# Tuning a nanobody against a GntR-type protein

The target is an HTH gntR-type domain-containing protein from Microbacteriaceae.

Target sequence: MPVPITEAVSPRRLIRDEVFERLLDAIVGGDLTPGEQLYDAEIEKWAGVSRTPVREALNQLAAMGLVEILPQKRTRVTPINPARLRGLIETTGTLLSGVARDATPFLTDADKQKLRDFQERISGGTDRLDRDRALTESFINVFVRRLDNKTIARLANRHLPEVRRALIVAPTSEAFEKAQPFVGPIVDAAMAGDGKAVAQGVAGYWNEGLITVVEEFEALERNS

Starting nanobody: QVKLEESGGGLVQAGRSLRLSCAASEHLSENFTVGWFRQAPGKERESVAVIKLFFGRTSYADSVKGRFTISRDNAKKTLYLQMNSLKPEDTAVYYCAARRSGYRQWDSWGQGTQVTVSS

Structure prediction before any mutation:
């Protein structure tokens, strides 16, 4: 899950948040695929809840770009749009590059160990869900949580899920492979406390590595 | 890697029914899509019936709608294909297959079971 933001909530908000989190995980992980139709009654039955928290969760997912609410109450998982995806990868790359730069002087020994563990976990041919989990928990969240900026955490939680989804549901894992060569230099720079080099590496990881997933979806459009 | 094994094929008269089973080596979670494919002599393999385990959504080839039903038994790790009102055109080797729902390629296949429908 994304970096948590905790506040006091009513029982209805807790139910809506549970439905939201379960649907978010299903969409990001590809259990609910791009373009797939969503029906309120089906979600109500699946989650064991009434319509109101379902609609509230769907509206929240729509605000994140993961669900589309269409005319005549049709709801679907947002199809992947290559132009939008390119903008999201570029924007999140810029955000996380700066986050990583600014967090690097404050990394603890435990943070640094997580970065080494990340490097090891992705060095073997792991599937995309394992790579996504490692990237999120042992890389992105290390820097985001260390910097402890609530606004940054909200921006990351809002926009990264759509990028993560694309990487998981892509035709291949080539974007992760293209990003791989940046990992060693990023980790080395983080160990040395060199925030400028970390930022440069993260920018490369996103804008030269992960960005290549856009080409896979462009190819799908041309061949459909 | 899920291992799949089909059973229940055989020779059957047109108009009759047959039920195919597919045993999975492990319990298939909600994040899988599973299905039945068939390949008639001299033809390409085609999708027959698919169930996406998230929500239990099913889909069927037009040629079998209303006659075939895909189902599963979670406790037994078994996928079923109930084939009613069989026609000679349904003669084929039937394959069980599985994939993770978010992935595009079917990467787990059974060895197939022959179904022959006589007129």
């Amino acid at each position: 899950m994304p970096v948590p933001i905790t506040e006091a909530v009513s029982p209805r908000r807790l139910i809506r948040d549970e439905v939201f989190e379960r649907l978010l995980d299903a969409i990001v992980g590809g259990d609910l695929t791009p373009g797939e139709q969503l029906y309120d009654a089906e979600i109500e039955k699946w989650a064991g809840v009434s319509r109101t928290p379902v609609r509230e969760a769907l509206n929240q997912l729509a605000a994140m770009g993961l669900v589309e609410i269409l005319p005549q109450k049709r709801t679907r998982v947002t199809p992947i749009n290559p132009a939008r995806l390119r903008g999201l990868i570029e924007t999140t790359g810029t955000l996380l590059s700066g986050v990583a730069r600014d967090a690097t002087p404050f990394l603890t020994d435990a943070d640094k160990q997580k970065l080494r563990d990340f490097q090891e976990r992705i060095s073997g041919g792991t599937d995309r869900l394992d790579r996504d989990r490692a990237l999120t928990e042992s890389f992105i969240n290390v820097f985001v949580r260390r910097l402890d900026n609530k606004t940054i955490a909200r921006l990351a939680n809002r926009h990264l899920p759509e990028v993560r989804r694309a990487l998981i549901v892509a035709p291949t894992s080539e974007a992760f492979e293209k990003a791989q060569p940046f990992v060693g230099p990023i980790v080395d720079a983080a160990m040395a406390g060199d925030g400028k080099a970390v930022a440069q590496g993260v920018a490369g990881y996103w804008n030269e590595g992960l960005i290549t997933v856009v080409e896979e979806f462009e190819a799908l459009e041309r061949n459909s | 890697q899920v291992k799949l094994e089909e059973s229940g094929g055989g020779l059957v008269q047109a108009g009759r029914s047959l039920r195919l089973s597919c045993a999975a080596s492990e319990h298939l979670s909600e994040n899988f899509t599973v299905g039945w494919f068939r390949q008639a002599p001299g033809k390409e393999r085609e999708s027959v019936a698919v169930i996406k385990l998230f929500f239990g959504r099913t889909s069927y080839a037009d040629s079998v709608k209303g006659r075939f039903t895909i189902s599963r038994d979670n406790a037994k790790k078994t996928l079923y294909l109930q084939m009613n009102s069989l026609k000679p055109e349904d003669t084929a080797v039937y394959y069980c297959a599985a994939r993770r729902s978010g992935y595009r390629q079917w990467d787990s296949w059974g060895q197939g079971t022959q179904v022959t429908v006589s007129s």

The target site centres on a loop running from Gly30 to Tyr39 and its flanking helices. It offers acidic Asp31, Glu36 and Glu42 beside a hydrophobic patch of Ala26, Leu32 and Trp46, with the target's Asp127 to Leu129 and Ile168 to Pro171 nearby. Each chain is numbered sequentially, without an antibody numbering scheme. All structures here are modelled, so read every effect on binding as a prediction, not a measurement.

Each variant is built from, and compared with, the incumbent, meaning the best design so far.

## 1. G102A

Q: Binder Gly102, in CDR3, makes a backbone-to-backbone hydrogen bond with target Gly30. What does adding a methyl group through G102A do?

A: Predicted affinity rises sharply, and this variant becomes the incumbent. Ala102 keeps the bond and also rests against Gly30, while binder Phe55 gains contact with target Ile43. The methyl probably fills a small space and steadies the loop.

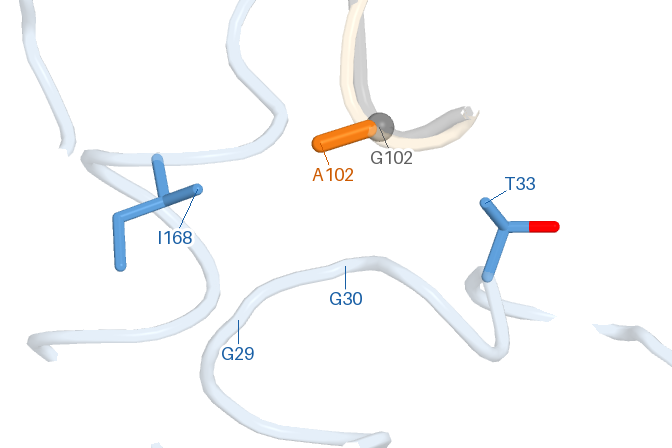
G102A near target Gly30, Thr33 and Ile168, with the old side chain gray, the new one orange and target residues blue. Dashes in these pictures mark polar contacts in a single prediction; the text goes by what most predictions agree on, which may be fewer bonds.

## 2. A102F+R104L

Q: Binder Ala102 sits against target Gly30, and binder Arg104 against target Pro171. How do two large hydrophobic residues, A102F+R104L, fare?

A: The variant is predicted to bind much more weakly. Phe102 touches target Gly30 and Ile168 but loses the backbone bond, Leu104 finds no lasting partner, and binder Tyr103 loses its bond to target Asp127 and its contact with Arg128. The new ring may displace CDR3, though either substitution could contribute.

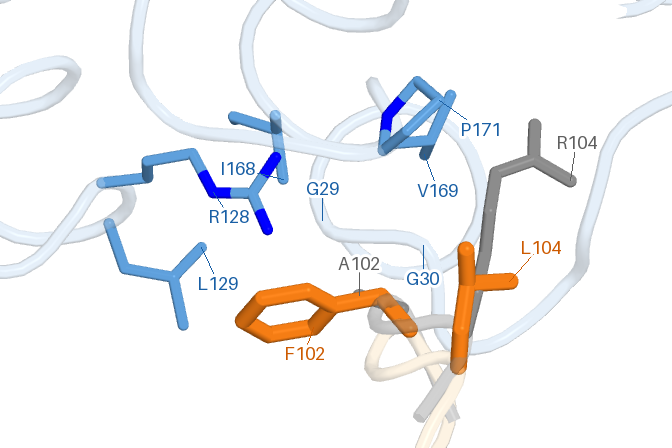
A102F+R104L with target Gly30, Arg128, Ile168 and Pro171.

## 3. R57S+R104N

Q: Binder Arg57, in CDR2, forms salt bridges with target Glu36 and Glu42, bonds to the Gln37 backbone and touches Tyr39. Binder Arg104 meets target Pro171. What follows when R57S+R104N replaces both?

A: Predicted affinity falls steeply. The complex cannot be modelled reliably, so the new contacts are unknown. Removing positive charge opposite an acidic surface is a plausible cause.

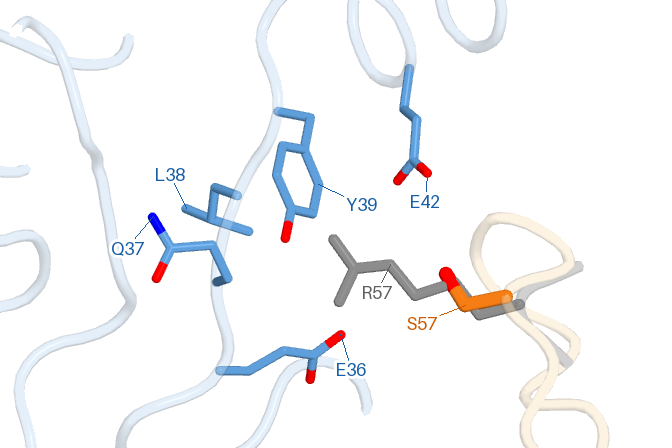
R57S with target Glu36, Gln37, Tyr39 and Glu42.

## 4. R104L

Q: Binder Arg104 lies against the nonpolar ring of target Pro171. What does R104L do alone?

A: This variant is predicted to bind more weakly. Leu104 holds no stable contact, although binder Tyr103 gains a bond to the target Arg128 backbone. Leucine may lack arginine's reach. The loss is milder than in variant 2, suggesting that Phe102 adds its own cost there.

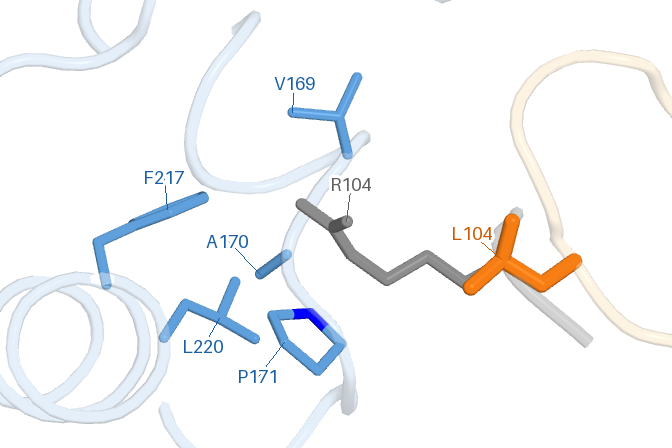
R104L near target Val169, Ala170 and Pro171.

## 5. K52N+Y103H

Q: Binder Lys52, in CDR2, bonds to the target Asp31 backbone and pairs with Glu36. Binder Tyr103 bonds to target Asp127 and lies along Arg128 and Leu129. What is the effect of K52N+Y103H?

A: There is a large fall in predicted affinity, and no dependable binding arrangement emerges. Both replacements are shorter, and asparagine cannot form a salt bridge, so two anchors may weaken at once.

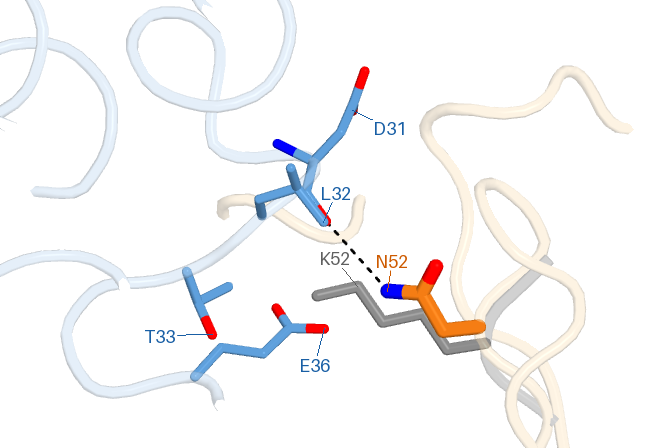
K52N beside target Asp31, Thr33 and Glu36.

## 6. N31R+K52V

Q: Binder Asn31, in CDR1, only grazes target Asp31, while binder Lys52 holds that residue's backbone and target Glu36. What happens when N31R+K52V relocates the positive charge?

A: The design is predicted to bind far more weakly, and its placement is uncertain. Like variant 5, it lacks Lys52, which points to the lysine's importance without isolating it.

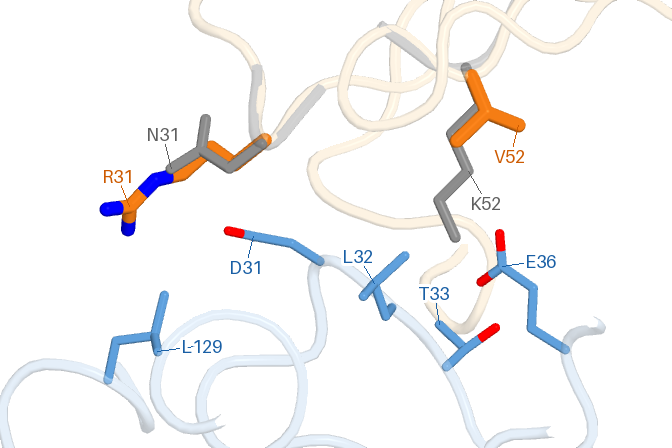
N31R+K52V laid onto the incumbent's pose, near target Asp31, Glu36 and Leu129.

## 7. A102N+Y103D

Q: Binder Ala102 bonds to target Gly30, and binder Tyr103 spans target Asp127 to Leu129. How does the polar pair A102N+Y103D compare?

A: Predicted affinity falls. Asn102 still touches Gly30 but without the backbone bond, and Asp103 has no consistent contact. Aspartate probably offers too little surface and may be repelled by Asp127, but the two effects cannot be separated.

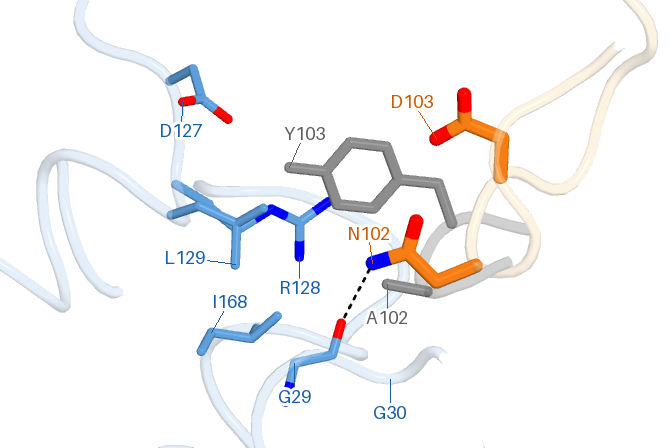
A102N+Y103D with target Gly30, Asp127, Arg128 and Leu129.

## 8. R57S

Q: Binder Arg57 engages target Glu36, Gln37, Tyr39 and Glu42. What does R57S do with binder Arg104 left in place?

A: Again predicted affinity falls a long way. Ser57 merely brushes Glu42, and binder Phe55 loses contact with that glutamate. Binder Lys52 trades its bond to the target Asp31 backbone for one to Thr33. This isolates Arg57, whose length and charge appear to organize the contacts around it.

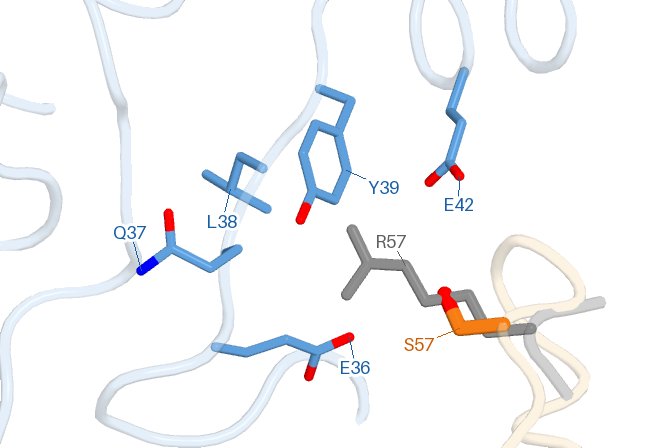
R57S facing target Glu36, Tyr39 and Glu42.

## 9. N31R+S101T

Q: Binder Asn31 skims target Asp31, and binder Ser101, in CDR3, rests against it. What comes of N31R+S101T?

A: The variant is predicted to bind more tightly, and both substitutions join Ala102 in the incumbent. Arg31 forms a salt bridge with Asp31 and Thr101 keeps serine's contact, though binder Arg57 loses its packing against target Glu42. The new charge pair is a likely contributor, but neither substitution is tested alone. Arg31 can evidently be accommodated, which casts more suspicion on K52V in variant 6.

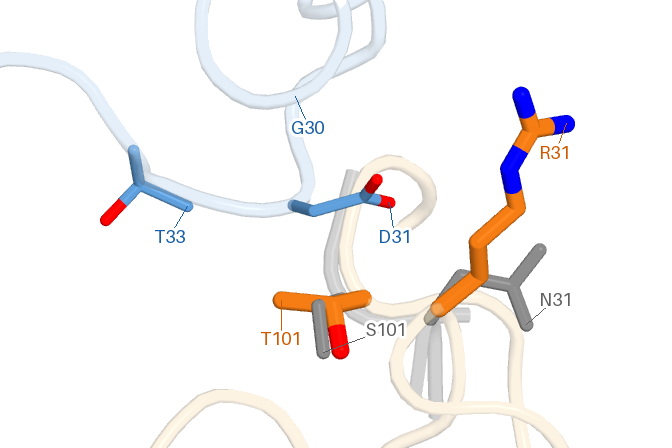
N31R+S101T around target Gly30, Asp31 and Thr33.

## 10. R31S+Y103G

Q: Binder Arg31 pairs with target Asp31, while binder Tyr103 bonds to target Asp127 and the backbones of Arg128 and Leu129. What if R31S+Y103G trims both?

A: Predicted affinity falls. Ser31 hydrogen-bonds to Asp31 in place of the salt bridge, and Gly103 makes no persistent contact. Either loss could account for the decline.

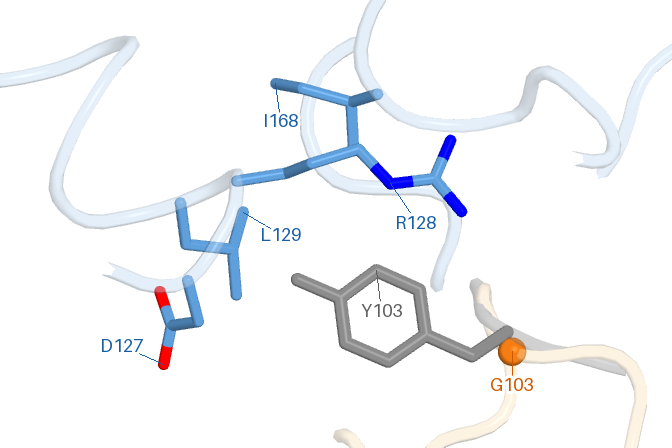
Y103G beside target Asp127, Arg128 and Leu129.

## 11. F54W+Y103W

Q: Binder Phe54, in CDR2, nestles among target Ala26, Asp31, Leu32 and Trp46, and binder Tyr103 bonds along target Asp127 to Leu129. How do the larger rings of F54W+Y103W perform?

A: This design is predicted to bind much more weakly. Trp54 keeps the same neighbours. Trp103 still touches Arg128 and Leu129 but exchanges tyrosine's hydrogen bonds for one to the target Ile168 backbone, while binder Arg100 gains a salt bridge with Asp31. The lost bonds, or crowding at position 54, may be responsible.

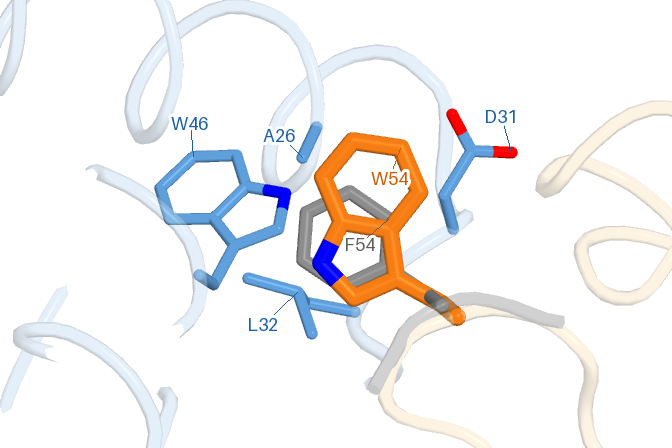
F54W among target Ala26, Asp31, Leu32 and Trp46.

## 12. F54I+D107S

Q: Binder Phe54 occupies the hydrophobic patch, whereas binder Asp107, in CDR3, has no regular target contact. What does F54I+D107S bring?

A: Predicted affinity rises, and both substitutions are carried forward. Ile54 keeps target Asp31, Leu32 and Trp46 but gives up Ala26, Ser107 remains unengaged, and binder Glu30 now meets Trp46. The contacts do not clearly explain the gain. A smaller residue 54 might let CDR1 settle closer, or shedding a negative charge might suit the acidic site.

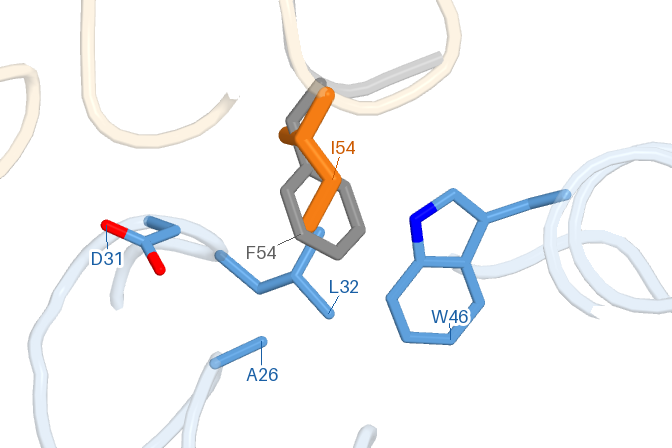
F54I among target Ala26, Asp31, Leu32 and Trp46.

## 13. T101K

Q: Binder Thr101 touches the acidic target Asp31. What happens when T101K puts a positive charge there?

A: Predicted affinity falls sharply. Lys101 contacts target Leu129 instead of pairing with Asp31, and binder Ala102 loses its backbone bond to target Gly30. The long side chain probably disturbs the seating of CDR3.

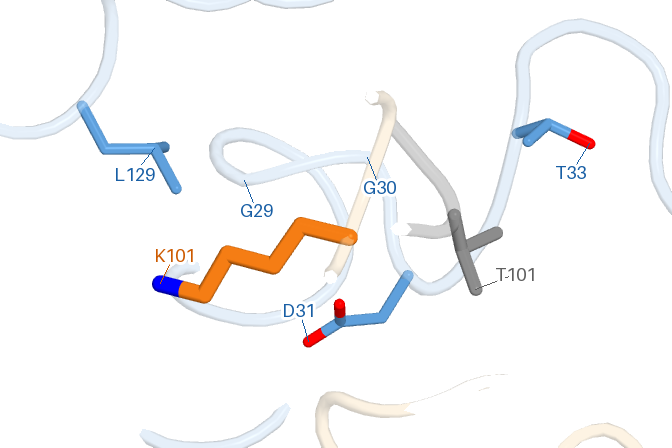
T101K with target Gly30, Asp31 and Leu129.

## 14. R31H+K52Y

Q: Binder Arg31 pairs with target Asp31, and binder Lys52 links the Asp31 backbone with target Glu36. How does R31H+K52Y turn out?

A: The variant is predicted to bind far more weakly, with no trustworthy model of its contacts. Losing both salt bridges is a likely reason. Lys52 again looks important, though it is again changed alongside another residue.

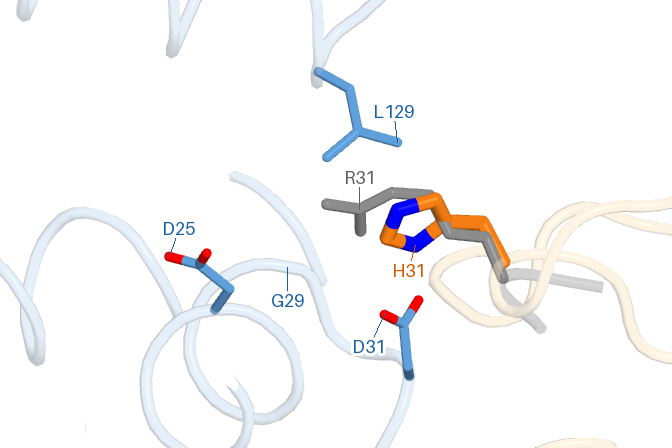
R31H laid onto the incumbent's pose, near target Asp25, Asp31 and Leu129.

## 15. T101Q

Q: Binder Thr101 leans on target Asp31. What about T101Q, which is longer but still polar and neutral?

A: A large fall in predicted affinity follows. Gln101 touches target Asp31 and Thr33, but binder Arg104 loses a hydrogen bond that the incumbent makes to the target Val169 backbone. The extra length may shift the rest of the loop.

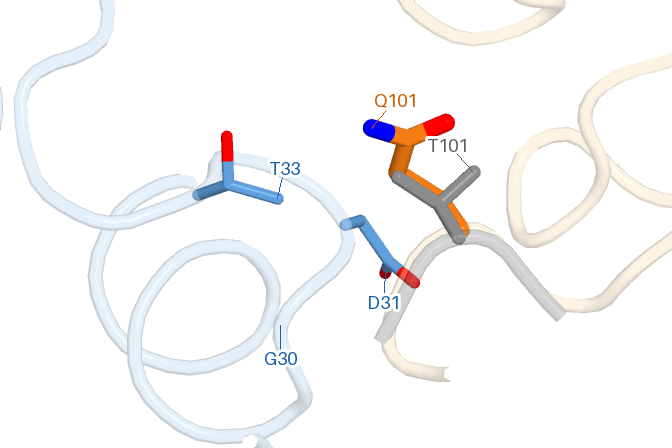
T101Q near target Gly30, Asp31 and Thr33.

## 16. T101V

Q: Valine has nearly the shape of binder Thr101, with a methyl replacing the hydroxyl. What does T101V do at this contact with target Asp31?

A: It too is predicted to bind much more weakly. Val101 keeps the contact, but binder Ala102 and Arg104 lose their bonds to target Gly30 and Val169, respectively. Since size hardly changes, the hydroxyl shared by threonine and the original serine probably helps shape CDR3.

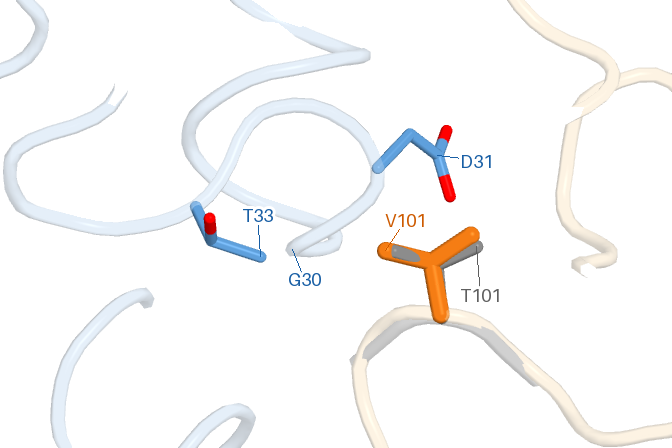
T101V near target Gly30, Asp31 and Thr33.

## 17. A102G+Y103R

Q: Binder Ala102 holds target Gly30, and binder Tyr103 bonds to target Asp127, Arg128 and Leu129. What results from A102G+Y103R?

A: Predicted affinity falls steeply. Gly102 only skims target Thr33, Arg103 sits near the like charge of Arg128, and binder Arg104 lets go of target Val169 and Pro171. Repulsion and a looser loop may both contribute.

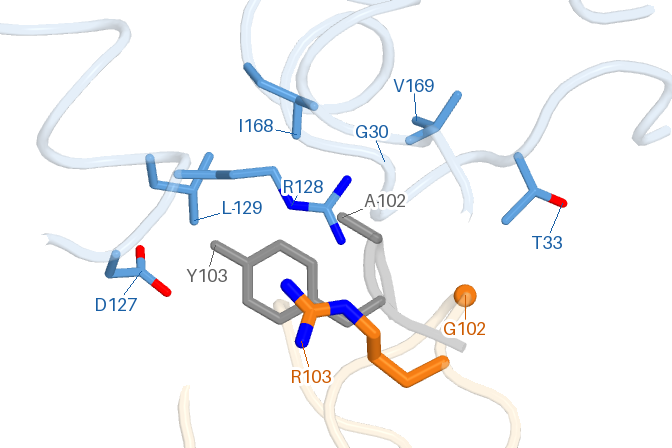
A102G+Y103R with target Gly30, Thr33, Asp127 and Arg128.

## What this target wants from a binder

The best design is variant 12, which carries N31R+F54I+S101T+G102A+D107S. It is predicted to bind much more tightly than the starting nanobody, and its interface is modelled with confidence.

Final nanobody: QVKLEESGGGLVQAGRSLRLSCAASEHLSERFTVGWFRQAPGKERESVAVIKLIFGRTSYADSVKGRFTISRDNAKKTLYLQMNSLKPEDTAVYYCAARRTAYRQWSSWGQGTQVTVSS

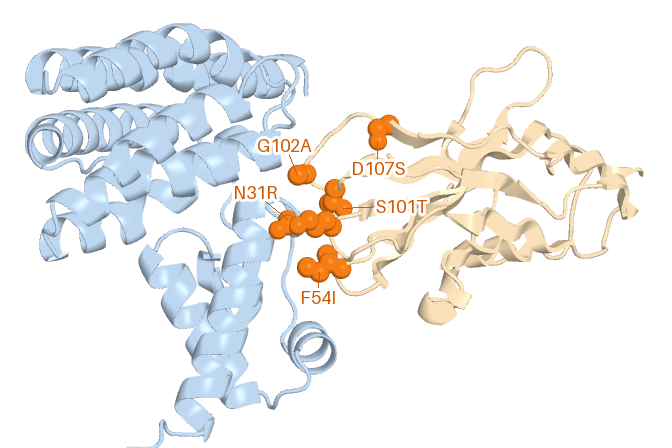
The final complex, with the target pale blue, the binder pale orange and side chains that differ from the start as orange spheres.

The predictions favor long, positive side chains at binder positions 31, 52 and 57, facing target Asp31, Glu36 and Glu42, with the clearest evidence for Arg57. Hydrophobic binder Ile54 and Phe55 cover target Leu32 and Trp46, and binder Glu30 hydrogen-bonds to that tryptophan. Ile54 and neutral Ser107 are favored as a pair, their separate worth unknown.

In the binder's CDR3, the predictions favor a precise fit: a small hydroxyl-bearing residue at 101, alanine at 102 against target Gly30, tyrosine at 103 along target Asp127 to Leu129, and arginine at 104 reaching target Val169 and Pro171. They disfavor removing the CDR2 charges, lengthening residue 101 or dropping its hydroxyl, and, on the evidence of paired substitutions, enlarging residue 102 beyond alanine or replacing Tyr103. Even at this acidic site, added positive charge appears useful only where it reaches a partner without unseating the loop.